# Designing a nanobody against a DUF3240 family protein

The target is a DUF3240 family protein, or possibly one domain of it. Its site spans two helices and the loops beside them, mixing acidic, basic and hydrophobic side chains.

Target sequence: MEYLLRLNIPPNLEEDVVDFLLGSDGIKGFQSLPVRGHGLAGAMSIAEQVAGRRQRIQFEIMLDADRLDALLQRLEEAFPVRDAIYWVTPIVRSGRLLATADS

Starting nanobody: QVQLQESGGGLVQAGGSLRLSCAASGSISSINNMGWYRQAPGKQRELLASITKRGYPYYADSVKDRFTISRDNAKNTVYLQINSLKPEDTAVYYCNSKLFLRGDGLDEYWGQGTQVTVSS

Here is the predicted structure of the unmutated complex.
Amino acid sequence: MEYLLRLNIPPNLEEDVVDFLLGSDGIKGFQSLPVRGHGLAGAMSIAEQVAGRRQRIQFEIMLDADRLDALLQRLEEAFPVRDAIYWVTPIVRSGRLLATADS
Amino acid sequence: QVQLQESGGGLVQAGGSLRLSCAASGSISSINNMGWYRQAPGKQRELLASITKRGYPYYADSVKDRFTISRDNAKNTVYLQINSLKPEDTAVYYCNSKLFLRGDGLDEYWGQGTQVTVSS
């Protein structure tokens, strides 16, 4: 079973997290997206919620389900960042489109 | 292998400042995070500040308004500016480095520590 881990971080941390993930085992792939954060009440500062200008980077990380806890622990050890948040969704199905060429 | 050498500790009056330095040597191209901890007698070692390879800092709440971490990658040195010192800041201050290794490795290296003593 595969999970999609979404990790949302301050933008100036992006390249450090890229370096970390490139060295990590068990990651099937990842990408990062610039996103505009519209925060959760109580999880973000009032100024961030009001301004609507919270620039964030969201990593999307594919991994096997049994690797998730270890990765989260290592991320916490490497990046003790207060305003980093994550959530996880199961991947129902994944594949490569080009596998259907002439066969 | 990474070696860390702290310097800049000493005796200072309350309200004073010190700048701690930690020079890294050895296999330093692999160093990602560097940071500062302290340990007072009879207490657990506590994280004060850390800084990523690209300069993203973290501060513990107890020190965030008085301490500043910075990093000079050309000299492989991390600094901790410690201002408005109080007697409760008296401790041994330790430099730490973290290496992001293949195979989910996260190795740590520690300096020998430098004493900071704050007199009232």

None of these binders has been made or assayed, so every structure and binding effect is a prediction. Numbering runs sequentially along each chain, without an antibody numbering scheme. All mutations are in the nanobody's binding loops, CDR1 to CDR3. Each variant is compared with the parent sequence, the best design so far, which changes only where stated.

## CDR2 and the target's charged residues

What happens with R54Q, Y56V, Y59D and L101H together? Arg54 forms salt bridges with target Asp16 and Asp19, and Tyr56 lies against target Pro10, Asn12, Leu13 and Val81. The Tyr59 backbone hydrogen-bonds to target Arg82, while Leu101 grazes target Gly23.

Result: Predicted binding is about the same. Gln54 loses the salt bridges, Val56 reaches only Asn12 and Leu13, and Asp59 has no lasting contact. Gly103 gains a backbone hydrogen bond to target Asp25, but it is unclear what offsets the losses.

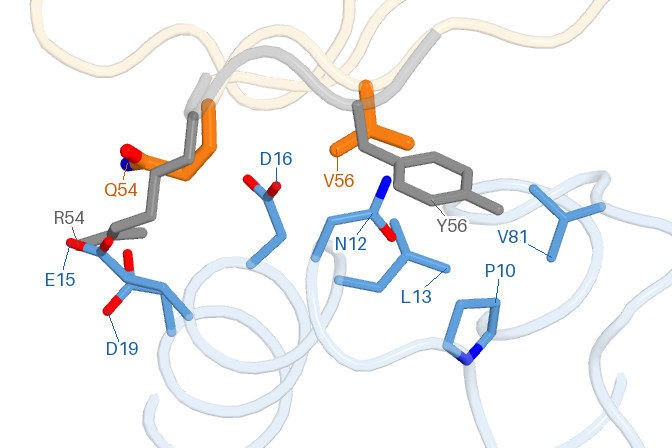
R54Q and Y56V near target Asn12, Leu13, Asp16 and Asp19, with old side chains gray, new ones orange and target residues blue. These views use one predicted model apiece and draw its polar contacts as dashes; some don't hold up in repeat predictions, and the text doesn't count them.

What does R54Q do alone? Besides its salt bridges, Arg54 rests against target Glu15 and Asp16.

Result: This mutation is predicted to impair binding, and no reliable pose emerges. Neutral glutamine probably suits this acidic patch less well, although the previous variant tolerates it in combination.

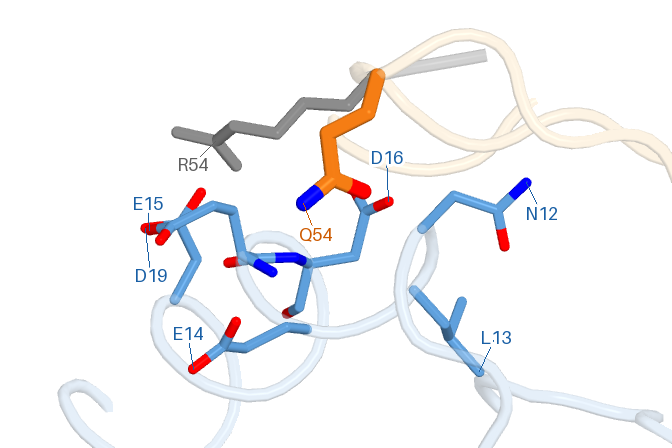
R54Q overlaid on the parent pose, near target Glu15, Asp16 and Asp19.

How does Y59E fare? Tyr59 meets target Arg82 through its backbone.

Result: The variant is expected to be a stronger binder and becomes the parent sequence. Glu59 keeps the backbone bond, while Tyr58 loses its hydrogen bond to Arg82. The contacts do not explain the gain.

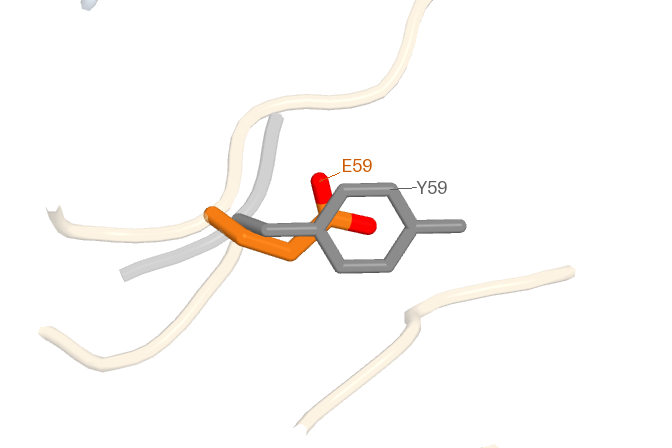
Y59E, with no target residue close enough to draw.

## The target's Pro80 loop and neighboring helix

What follows from Y58I? Tyr58 sits against target Pro80 and Arg82.

Result: Y58I is predicted to improve binding and is carried forward. Ile58 contacts target Phe79, Pro80 and Val81, suggesting that a compact, branched side chain fits this hydrophobic stretch. Glu59 loses its bond to Arg82.

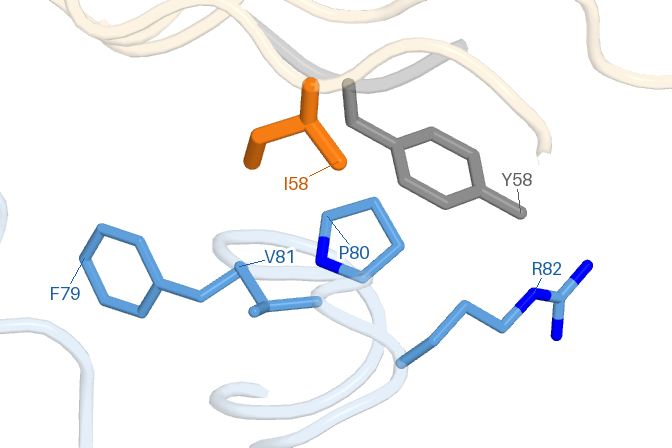
Y58I beside target Phe79, Pro80, Val81 and Arg82.

What is the effect of L106A? Leu106 only brushes target Glu77.

Result: A weaker binder is expected. Ala106 makes no persistent contact, and both Phe100 and Asp104 lose interactions with target Arg74. Leucine may help by supporting the shape of CDR3.

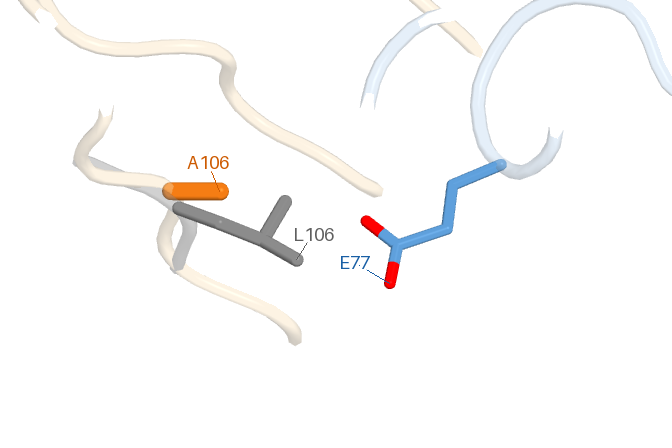
L106A near target Glu77.

How does I58W compare? Ile58 lies along target Phe79, Pro80 and Val81.

Result: Tryptophan is predicted to impair binding. It adds a hydrogen bond to the Pro80 backbone but gives up Phe79, so fit seems to matter more than size.

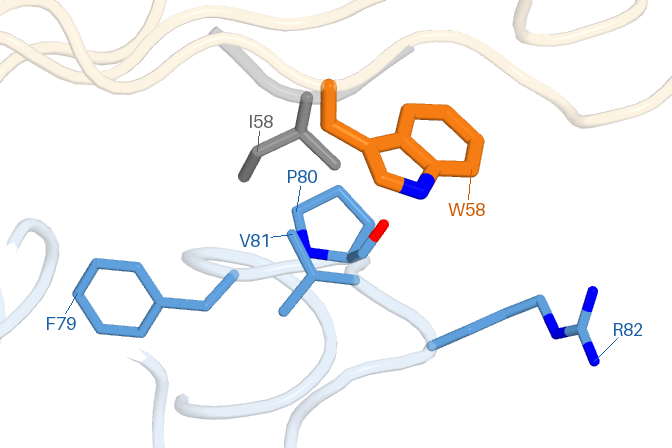
I58W beside target Phe79, Pro80, Val81 and Arg82.

## CDR3 and CDR1

What do S29I, E59Y, K98L and D104G do together? Ser29 and Glu59 have no regular target contact. Lys98 rests on target Glu77, and Asp104 forms salt bridges with target Arg67 and Arg74.

Result: Little change in binding is predicted. Gly104 loses the salt bridges but makes backbone hydrogen bonds to target Gly23 and Arg74, which may compensate. Leu98 only skims Glu77 and Ala78 on the target.

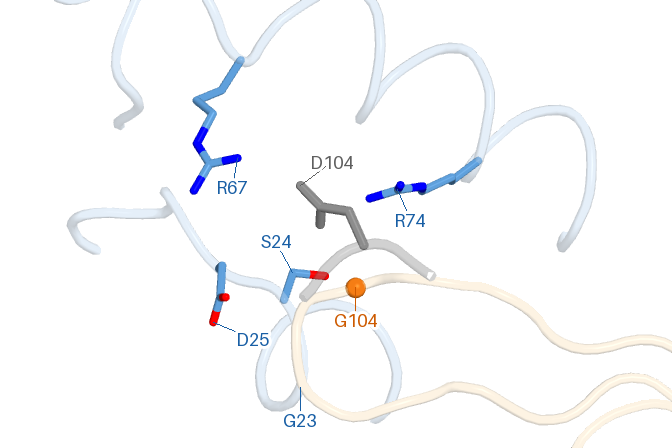
D104G near target Gly23, Arg67 and Arg74.

What about T52N, K98E, L101Y and D104W? Thr52 hydrogen-bonds to target Asp16 and touches Phe79. Lys98 meets target Glu77, Leu101 grazes target Arg74, and Asp104 pairs with Arg67 and Arg74.

Result: The combination is predicted to impair binding severely and has no dependable pose. Glu98 could repel Glu77, and the new rings could crowd CDR3, but no single mutation can be blamed.

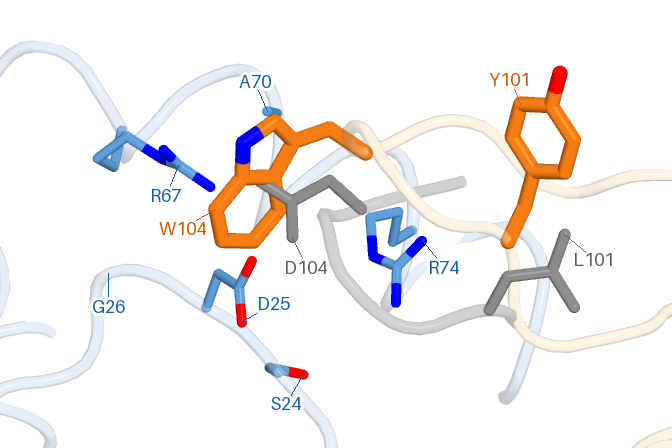
D104W and L101Y overlaid on the parent pose, near target Asp25, Arg67 and Arg74.

How do S29I and S30G affect binding? Neither serine keeps contact with the target.

Result: The pair is predicted to improve binding and joins the parent sequence. Both positions stay off the target, but neighboring Ile31 now touches target Asp19 and Phe20, perhaps because CDR1 is reshaped.

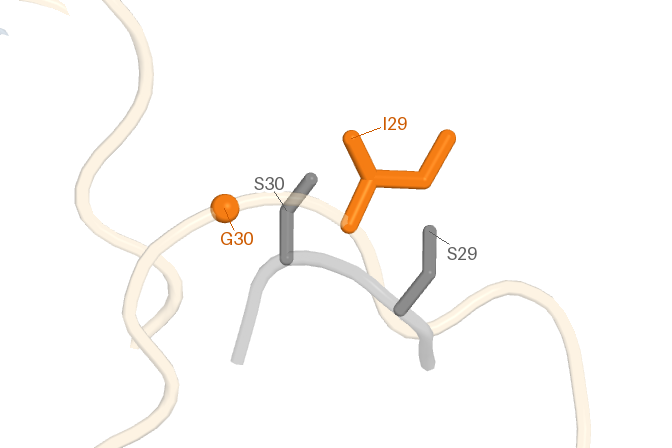
S29I and S30G, with no target residue within drawing range.

## The hydrophobic surface and surrounding loops

What does the reversion I58Y do now? Ile58 still contacts target Phe79, Pro80 and Val81.

Result: A much weaker binder is expected. Tyr58 touches only Pro80, which again suggests that an aromatic ring fits this stretch less well.

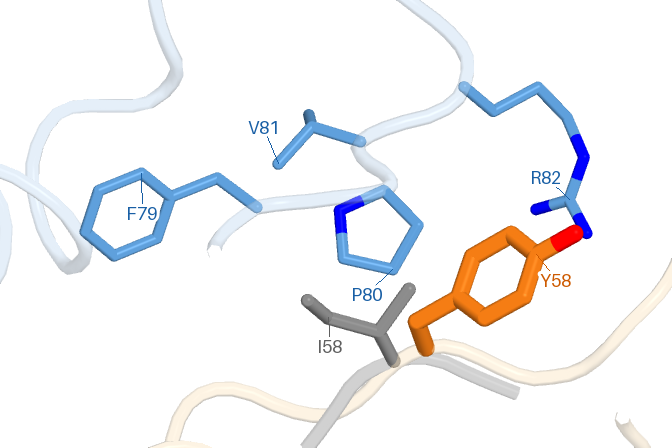
I58Y beside target Phe79, Pro80, Val81 and Arg82.

What follows from I31L, S50L, T52G and Y56G? On the target, Ile31 meets Asp19 and Phe20, Ser50 brushes Pro80, Thr52 touches Asp16 and Phe79, and Tyr56 covers Pro10, Asn12 and Leu13.

Result: These mutations are predicted to impair binding greatly, leaving the pose uncertain. The glycines remove contacting side chains and may loosen CDR2, though their share cannot be separated.

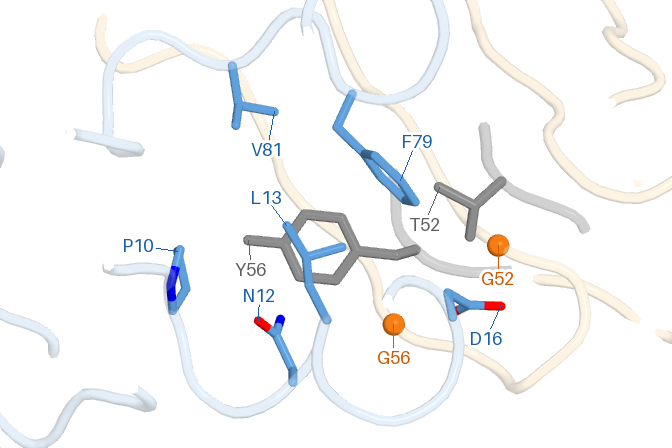
Y56G and T52G near target Pro10, Asn12, Leu13, Asp16 and Phe79.

How do F100L, R102E, G103L and G105F fare? Phe100 nestles against target Phe20, Glu77 and Ala78, while Arg102 grazes target Gly23. The backbone of Gly103 hydrogen-bonds to target Gly23 and Arg74, and that of Gly105 to Arg74.

Result: The variant is expected to be a far weaker binder, with no trustworthy pose. Bulky replacements for the glycines may obstruct the backbone's approach, and losing the Phe100 ring may contribute.

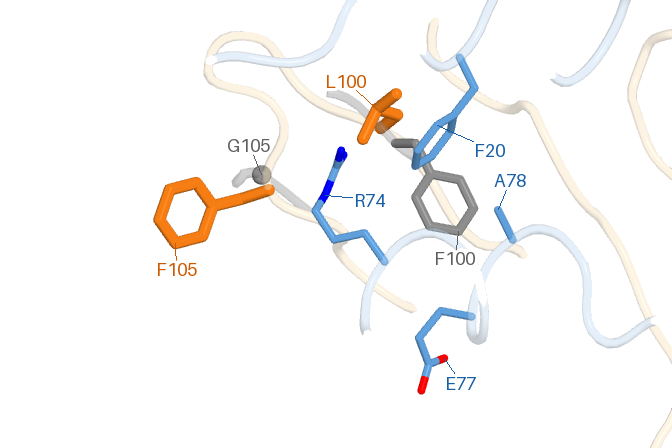
F100L and G105F overlaid on the parent pose, near target Phe20, Arg74, Glu77 and Ala78.

What about R54H, F100A, L101G and R102Q? Arg54 pairs with target Asp19, and Phe100 contacts target Phe20, Glu77 and Ala78. Leu101 and Arg102 both skim target Gly23, and Leu101 also Arg74.

Result: The set is predicted to impair binding sharply. His54 hydrogen-bonds to target Glu15 and Asp19, but the mutated CDR3 residues lose contact, as does Ile31, and Ile58 leaves target Phe79. Lost hydrophobic packing is a plausible cause.

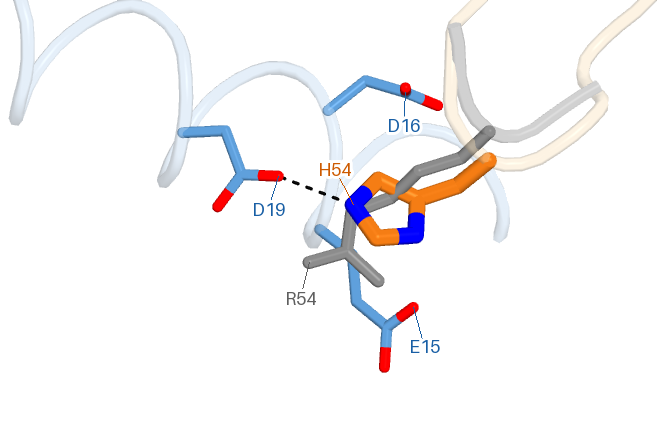
R54H beside target Glu15, Asp16 and Asp19.

What does I58L do? Ile58 spans target Phe79 to Val81 with a side chain that branches next to the backbone.

Result: Despite its equal size, leucine is expected to give a much weaker binder. It keeps Pro80 and Val81 but misses Phe79, like tyrosine and tryptophan. The position of the branch probably matters.

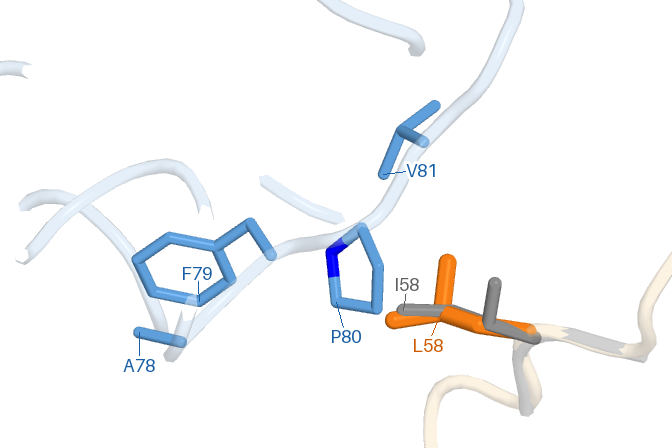
I58L beside target Phe79, Pro80 and Val81.

## CDR1 and CDR2 along the Asp16 helix

What happens with N32R and E59Y? Neither Asn32 nor Glu59 has a stable target contact.

Result: The pair is predicted to impair binding markedly. Arg32 forms a salt bridge with target Asp19, but the nanobody takes a different pose, which may fit less well overall.

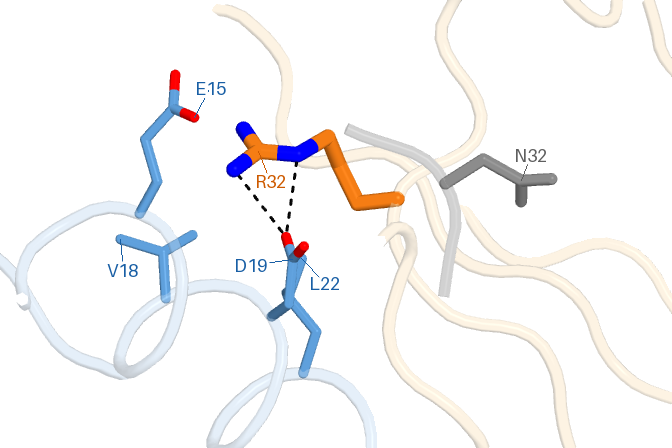
N32R near target Glu15, Val18, Asp19 and Leu22, with the parent overlaid on the new pose.

What if N32R and E59Y come with I31S and D104S? Ile31 touches target Asp19 and Phe20, while Asp104 pairs with target Arg67 and rests on Arg74.

Result: This variant is expected to be a stronger binder and becomes the parent sequence. Ser31, Arg32 and Tyr59 stay off the target. Lys53 gains a salt bridge with Asp19, and the Ser104 backbone hydrogen-bonds to Arg74. One or both serines apparently let the nanobody accommodate the other mutations.

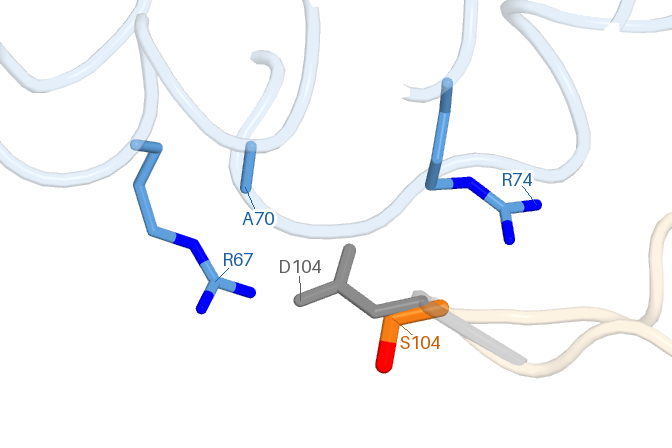
D104S near target Arg67, Ala70 and Arg74.

How does Y56R fare? Tyr56 lies over target Pro10, Asn12 and Leu13.

Result: Arginine is predicted to impair binding severely, and no convincing pose is found. Charge probably suits this largely nonpolar patch poorly, whereas valine is tolerated in an earlier combination.

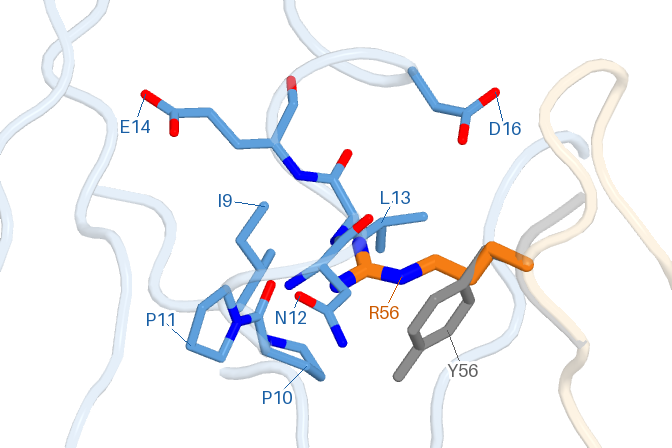
Y56R overlaid on the parent pose, near target Pro10, Asn12 and Leu13.

## The whole interface

The best design carries S29I, S30G, I31S, N32R, Y58I and D104S, with Tyr59 restored. It is expected to be a much stronger binder than the starting nanobody, and its interface is modelled with confidence.

Final sequence: QVQLQESGGGLVQAGGSLRLSCAASGSIIGSRNMGWYRQAPGKQRELLASITKRGYPIYADSVKDRFTISRDNAKNTVYLQINSLKPEDTAVYYCNSKLFLRGSGLDEYWGQGTQVTVSS

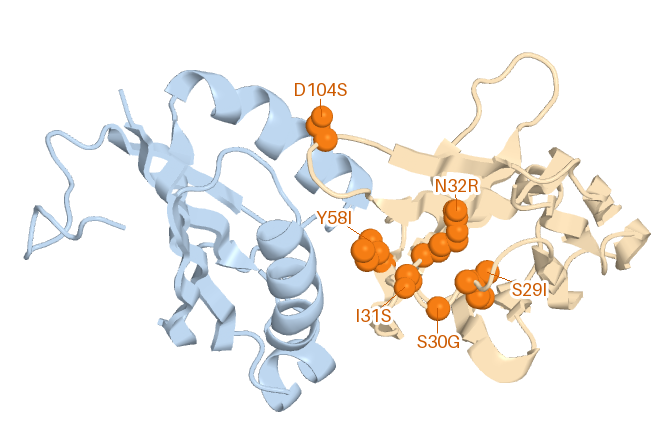
The final complex, with the target pale blue, the binder pale orange and side chains that differ from the start as orange spheres.

The predictions most clearly favor isoleucine at binder position 58, against target Phe79, Pro80 and Val81. Leucine, tyrosine and tryptophan all do worse. Elsewhere in CDR2, they favor uncharged Tyr56 over target Pro10 and Leu13, Thr52 as a hydrogen-bond partner for target Asp16, and positively charged Lys53 and Arg54 facing target Asp19.

In CDR3, the favored design places aromatic Phe100 against target Phe20 and Ala78, and Lys98 beside target Glu77. Small residues at positions 103 to 105 present their backbones to target Gly23 and Arg74, and no charge seems necessary at 104. The support for these CDR3 choices, and for Thr52, comes from combined mutations and is less certain.

The predictions argue against arginine at 56, glutamine alone at 54, trimming Leu106 and adding bulk at 103 to 105. They also show that an extra hydrogen bond or salt bridge can accompany weaker modelled binding when packing or pose changes.